The target is large ribosomal subunit protein uL24 from Deferribacterales.

Target sequence: MNVKLKLKTDDPVIVTTGKDKGTKSKVVKLDKADGKVICENVNVSKKHMKPNQFNPDGGIMDKPMPLNISNVAYYCSKCSKGVKLGIKVLESGKKVRFCRSCGEIIDKD

Starting minibinder: MDREFERLMRREYRRARSPEEKFIVVFRFMRELQKRKDSSDYWYLMYELWKMYEEVEREYRRQ

The two are predicted to dock like this:
């Protein structure tokens, strides 16, 4: 992968704004074109499904709603906070992400 | 990831030939998924099922 992606699926993140501010989570799905991200158990709407012929019992369903990518940050466990990521090139030519706060390489082999 | 759940979900959805059949599939899998809220794939699959639901809803309104 030679695209400079800062966030990736499965990255640990923390919510930086809004009602879920301070919540640690994980990236479930990333929509880079729209600048949106789905995170585990964050920004969840509870949808009341009315009974109908296809779902006669109805019920309450979880609907995870997208967040703006600018509202989350990578969570660095060493720093115990949201951080910005940088890109560095190893001697092998491989590009890896690193924590700009402590320098820890995120993409481990 | 529960690859077998997702594979079955998508196969059944593709095989459904009407919006009505698609709704039955989507609701069945949503209900089955709710029994597995501690699965690592729960939020991914729920999001995918909601995308399917919205697609079917649009199809249903057009017929």
């Amino acid at each position: 992968m030679n695209v400079k992606l800062k966030l990736k699926t499965d990255d640990p993140v923390i919510v930086t704004t809004g009602k879920d501010k301070g919540t640690k989570s994980k990236v479930v799905k990333l929509d880079k074109a729209d600048g949106k991200v789905i995170c585990e158990n964050v920004n969840v709407s509870k949808k009341h499904m009315k009974p109908n012929q296809f779902n006669p019992d109805g019920g309450i369903m979880d609907k995870p709603m997208p967040l703006n990518i600018s509202n989350v940050a990578y969570y660095c466990s060493k720093c115990s906070k949201g951080v910005k990521l940088g890109i560095k090139v190893l001697e092998s030519g491989k590009k890896v992400r690193f924590c700009r706060s402590c320098g820890e390489i995120i993409d481990k082999d | 990831m529960d690859r077998e759940f997702e594979r079955l979900m998508r196969r059944e959805y593709r095989r459904a030939r009407s919006p009505e059949e698609k709704f039955i599939v989507v609701f069945r899998f949503m209900r089955e998924l709710q029994k597995r809220k501690d699965s690592s794939d729960y939020w991914y699959l729920m999001y995918e099922l909601w995308k399917m639901y919205e697609e079917v809803e649009r199809e249903y309104r057009r017929q």

All structures here, and every gain, loss or unchanged outcome, are computed rather than measured.

## Trial 1: positions 34 and 50

With Q34R + W50F, the modelled interface deteriorates sharply. Binder R34 preserves the glutamine's contacts with target I60 and M61. Phenylalanine, lacking tryptophan's ring NH, loses the hydrogen bond to the target's D62 backbone, along with packing on M49. Binder Y42 also loses its bond to D62. W50F looks the likelier cause, though it is not tested alone.

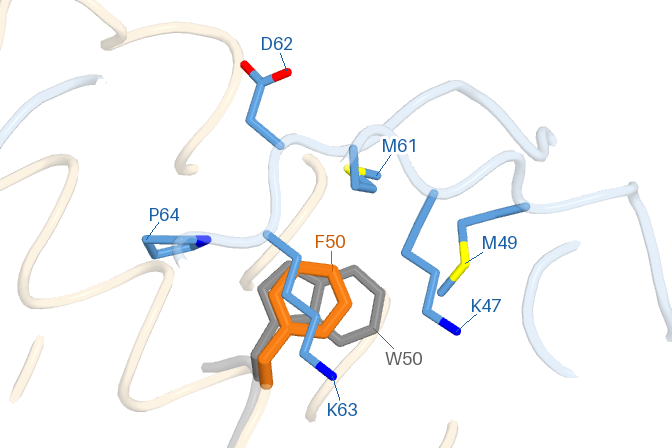
W50F near target K47, M49 and M61 to P64, with the old side chain gray, the new one orange and target residues blue. The close-ups each come from a single predicted structure, whose polar contacts are dashed; the discussion ignores those that don't recur across predictions.

## Trial 2: positions 27 and 44

The modelled interface deteriorates with F27N + Y44K. Binder F27 lies against target M49, F54 and N55, whereas asparagine reaches only N55, and its new hydrogen bond there may not repay the lost nonpolar packing. Binder K44 still touches target V28, but binder E48 loses its salt bridge to target K29.

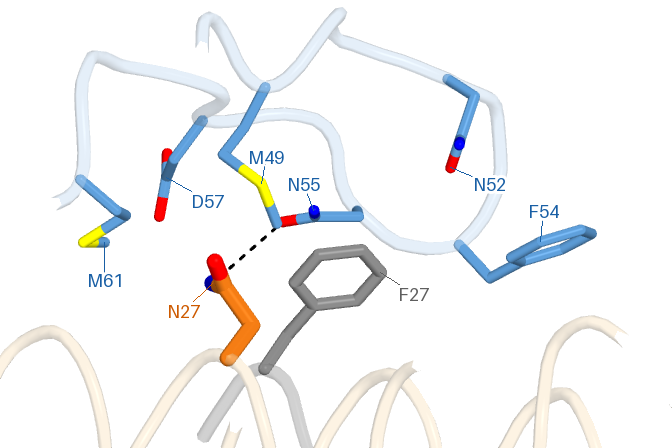
F27N with target M49, F54, N55 and neighbors.

## Trial 3: positions 23 and 54

F23T + E54D causes the modelled interface to deteriorate. The shorter binder D54 retains the salt bridge to target K63. Threonine, however, only grazes target F54, where binder F23 packs, suggesting that the missing ring matters more.

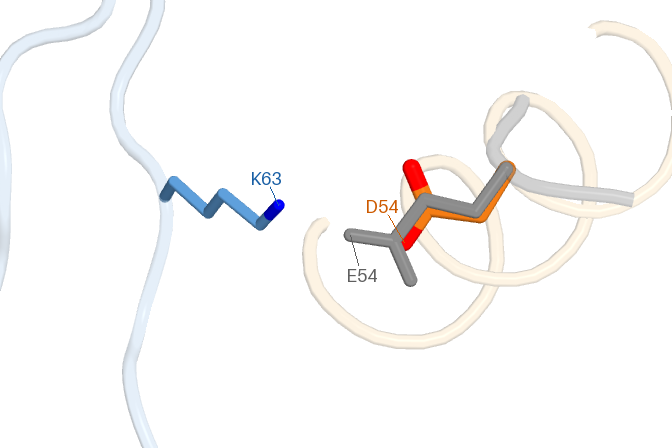
Binder E54D beside target K63.

## Trial 4: positions 23 and 53

Under F23R + Y53A, the modelled interface deteriorates. The original binder rings cover target F54 and M49 respectively, and neither replacement makes a lasting contact. Binder E20 also leaves target F54, and binder W50 leaves target M61. Uncovering these hydrophobic side chains is a plausible cost.

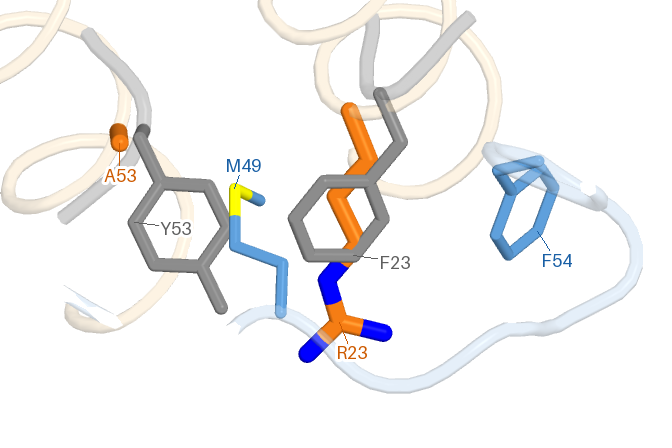
F23R + Y53A with target M49 and F54.

## Trial 5: positions 51 and 56

K51R + V56A leaves the modelled interface essentially unchanged. Arginine, like lysine, holds a positive charge near target K29, so any repulsion presumably persists. Binder position 56 has no stable target contact with either side chain. The starting design remains the parent sequence.

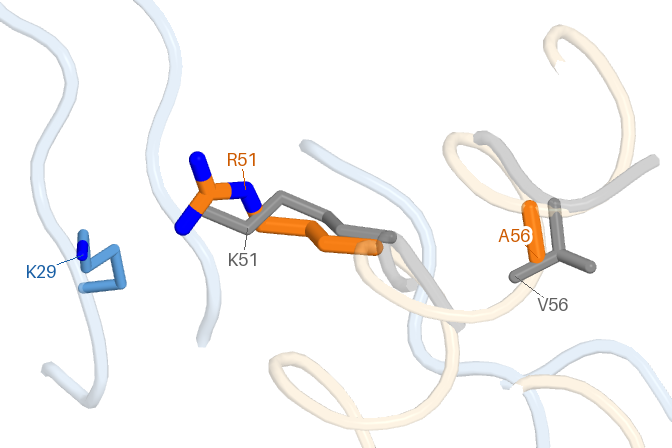
K51R + V56A with target K29.

## Trial 6: positions 27 and 53

The modelled interface deteriorates after F27S + Y53I. Serine hydrogen-bonds to target N52 but abandons the ring's packing on target M49, F54 and N55. Isoleucine scarcely reaches target M49, and binder F23 slips off target F54. Again, a new polar contact seems poor compensation for lost packing.

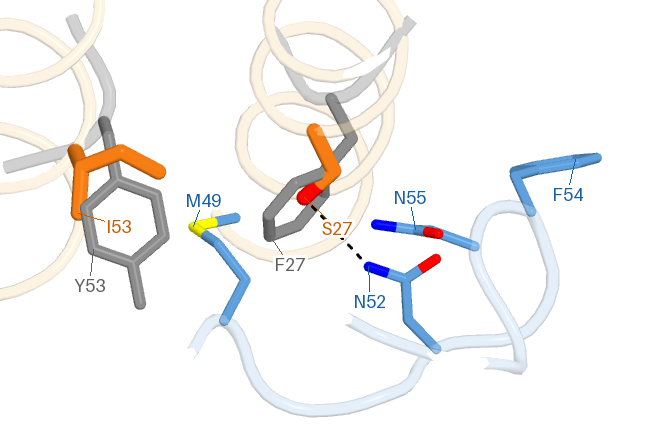
F27S + Y53I with target M49, N52, F54 and N55.

## Trial 7: positions 1 and 31

With M1S + R31H, the modelled interface improves. Binder R31 only brushes the target, while the more compact histidine hydrogen-bonds to target N55 and the G58 backbone and rests on M61. Binder M46 also gains contact with target D62. Position 1 makes no lasting contact either way, so histidine probably supplies the gain. Both replacements enter the parent sequence.

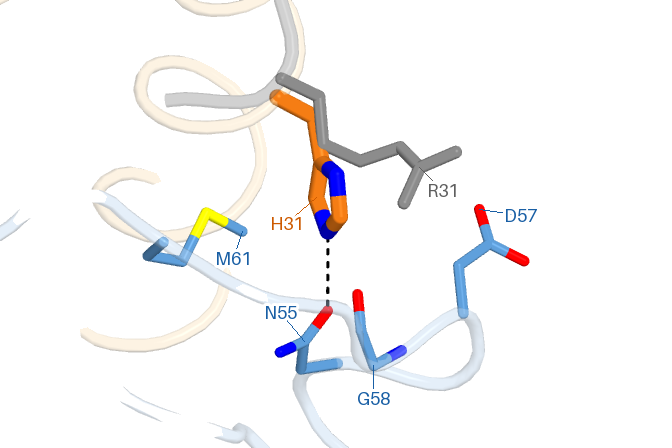
R31H with target N55, D57, G58 and M61.

## Trial 8: positions 43 and 51

W43T + K51L improves the modelled interface. Threonine gives up tryptophan's packing on target V44 and D62, but keeps E40 and P64, adds V28, and hydrogen-bonds to both the backbone and side chain of N41. Leucine removes the positive charge beside target K29 while hardly touching it. Binder Q34 gains a bond to the target's D62 backbone. Better polar pairing and reduced repulsion could both contribute, and both replacements are carried forward.

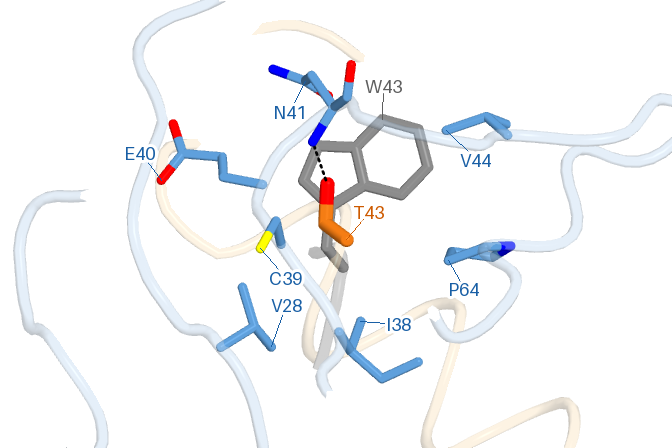
W43T with target V28, E40, N41, P64 and neighbors.

## Trial 9: positions 43 and 47

The modelled interface deteriorates with T43S + Y47F. Without threonine's methyl group, serine keeps target E40 and the N41 backbone bond but loses V28, P64 and the N41 side-chain bond. Binder F47 stays on target K29 and I38 but also loses P64. Either small deletion could be responsible.

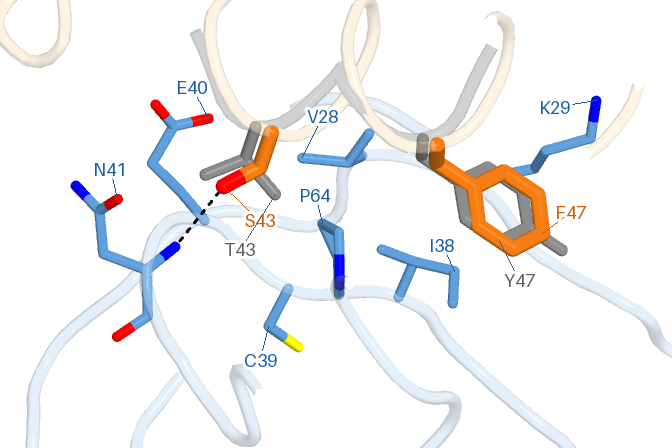
T43S + Y47F with target V28, K29, I38 to N41 and P64.

## Trial 10: positions 20 and 48

On introducing E20G + E48Y, the modelled interface deteriorates. Glycine loses most of the glutamate's packing on target F54 and may also destabilize the binder's helix. Neutral tyrosine cannot maintain binder E48's salt bridge to target K29 and finds no lasting alternative.

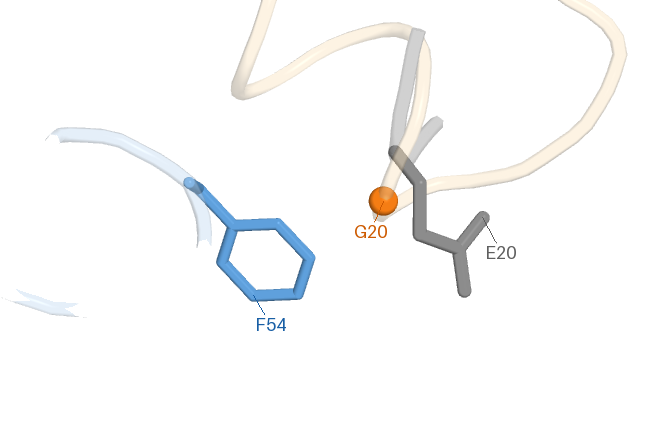
E20G beside target F54.

## Trial 11: positions 27 and 34

The modelled interface holds about level with F27Y + Q34M. Tyrosine preserves the ring's packing and adds a hydrogen bond to target N52. Methionine packs on target M61 and D62 but cannot make glutamine's bonds to the I60 and D62 backbone. The effects may be small or may cancel, and neither replacement is kept.

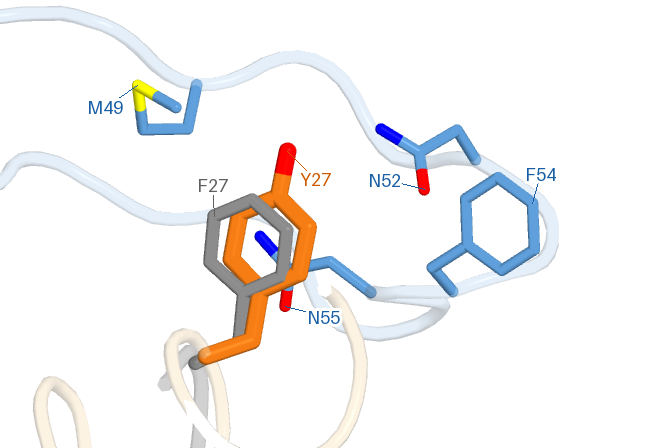
F27Y with target M49, N52, F54 and N55.

## Trial 12: positions 42 and 44

Y42W + Y44M makes little difference to the modelled interface. Tryptophan still packs on target D62, though without tyrosine's hydrogen bond, and methionine still covers target V28. Binder Q34 trades its bond to the target's I60 backbone for one to the D62 side chain, perhaps compensating. The parent sequence stays as it is.

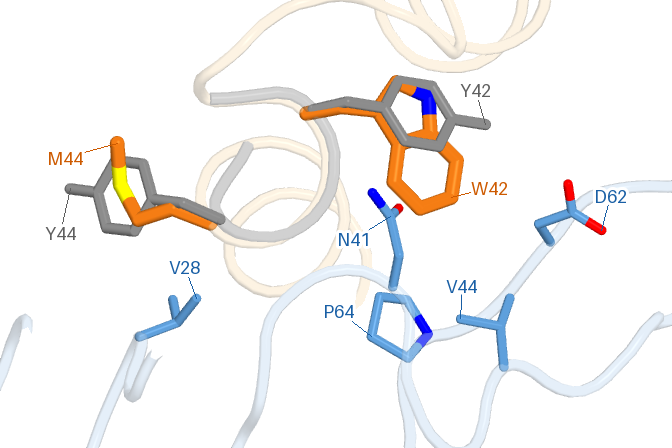
Y42W + Y44M with target V28, D62 and neighbors.

## Trial 13: positions 24 and 50

After I24L + W50Y, the modelled interface deteriorates markedly. Leucine packs on target F54 as isoleucine does. Tyrosine retains target K47 and K63 but, like phenylalanine earlier, loses M49 and the D62 backbone bond. Binder Q34 and M46 also lose contact with target D62. Tryptophan's larger ring and the placement of its NH appear hard to imitate.

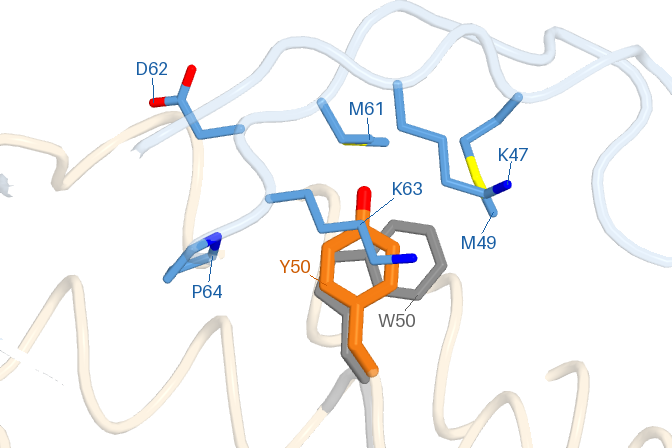
W50Y with target K47, M49 and M61 to P64.

## Trial 14: positions 23 and 34

F23S + Q34V brings a large deterioration of the modelled interface. Serine leaves target F54 and merely brushes N52. Valine keeps target M61 but loses the backbone bonds to I60 and D62. Methionine lost those bonds too in a neutral trial, so the missing F23 ring, or valine's short, branched shape, may matter more.

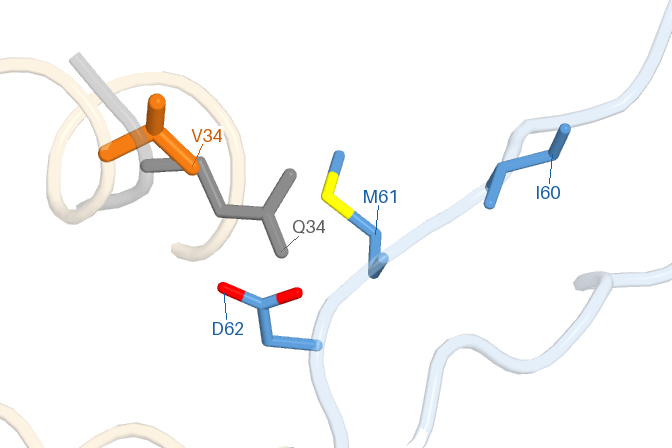
Q34V with target I60, M61 and D62.

## Trial 15: positions 27 and 48

The modelled interface deteriorates under F27H + E48Y. Histidine is aromatic but smaller and more polar than phenylalanine, and it retains target N55 while losing M49 and F54. Tyrosine again forfeits the salt bridge to target K29. Either loss could explain the result.

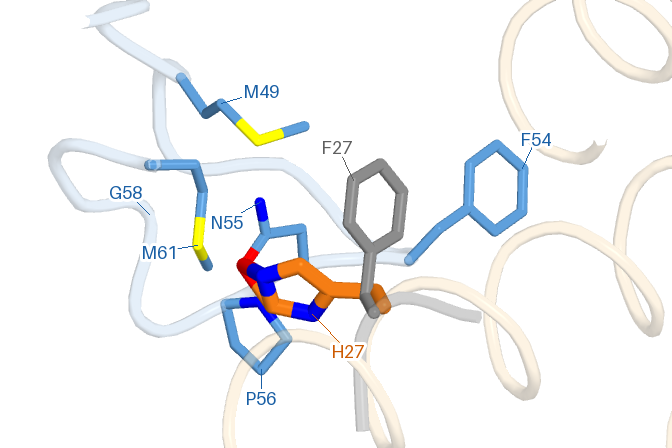
F27H with target M49, F54, N55 and neighbors.

## Trial 16: positions 23 and 27

With F23L + F27S, the modelled interface deteriorates steeply. Leucine still packs on target F54, but serine keeps only target N55, and binder H31 loses its hydrogen bond to that residue. Removing both neighboring rings probably leaves the target's M49 and F54 poorly covered.

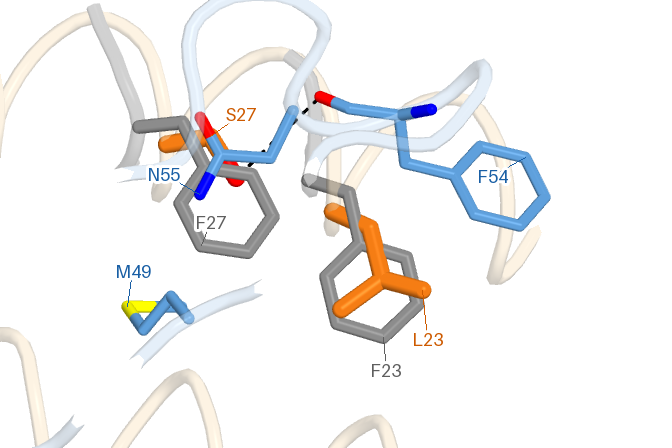
F23L + F27S with target M49, F54 and N55.

## Trial 17: positions 37 and 53

K37R + Y53W makes the modelled interface deteriorate. Arginine, like lysine, pairs with target D62 near the positive K46, and tryptophan still packs on target M49, so the direct contacts do not explain the result. Binder F27 shifts from target F54 toward G58 and M61, and binder H31 loses its bond to target N55, possibly because the bulkier ring disturbs their fit.

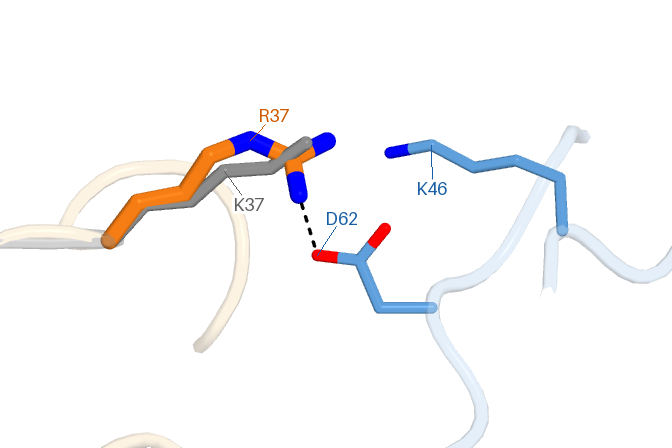
K37R with target K46 and D62.

## What the predictions favor

The best design comes from trial 8 and carries M1S + R31H + W43T + K51L.

Final sequence: SDREFERLMRREYRRARSPEEKFIVVFRFMHELQKRKDSSDYTYLMYELWLMYEEVEREYRRQ

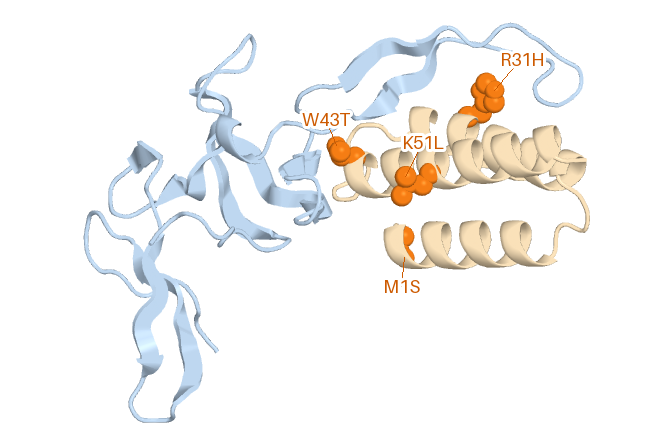
The final complex, with the target pale blue, the binder pale orange and side chains that differ from the start as orange spheres.

Because replacements come in pairs, individual preferences are inferences. The predictions favor an aromatic cluster over target M49 and F54: binder F23, F27 (or possibly tyrosine) and Y53. They especially favor binder W50, which combines packing with a bond to the target's D62 backbone.

Polar target sites appear to suit compact partners, with binder H31 meeting target N55 and G58, and binder T43 meeting target N41. Binder Y47 adds packing on target I38 and P64. Near target K29, the predictions favor an acid at binder position 48 and an uncharged residue at 51, while binder E54 pairs with target K63. Binder positions 34, 42 and 44 seem to tolerate some other large side chains.

The changes to avoid are replacing W50, shrinking or enlarging Y53, removing the E48 charge, and trading the six-membered rings at binder positions 23 and 27 for smaller or more polar groups, even when a new hydrogen bond forms.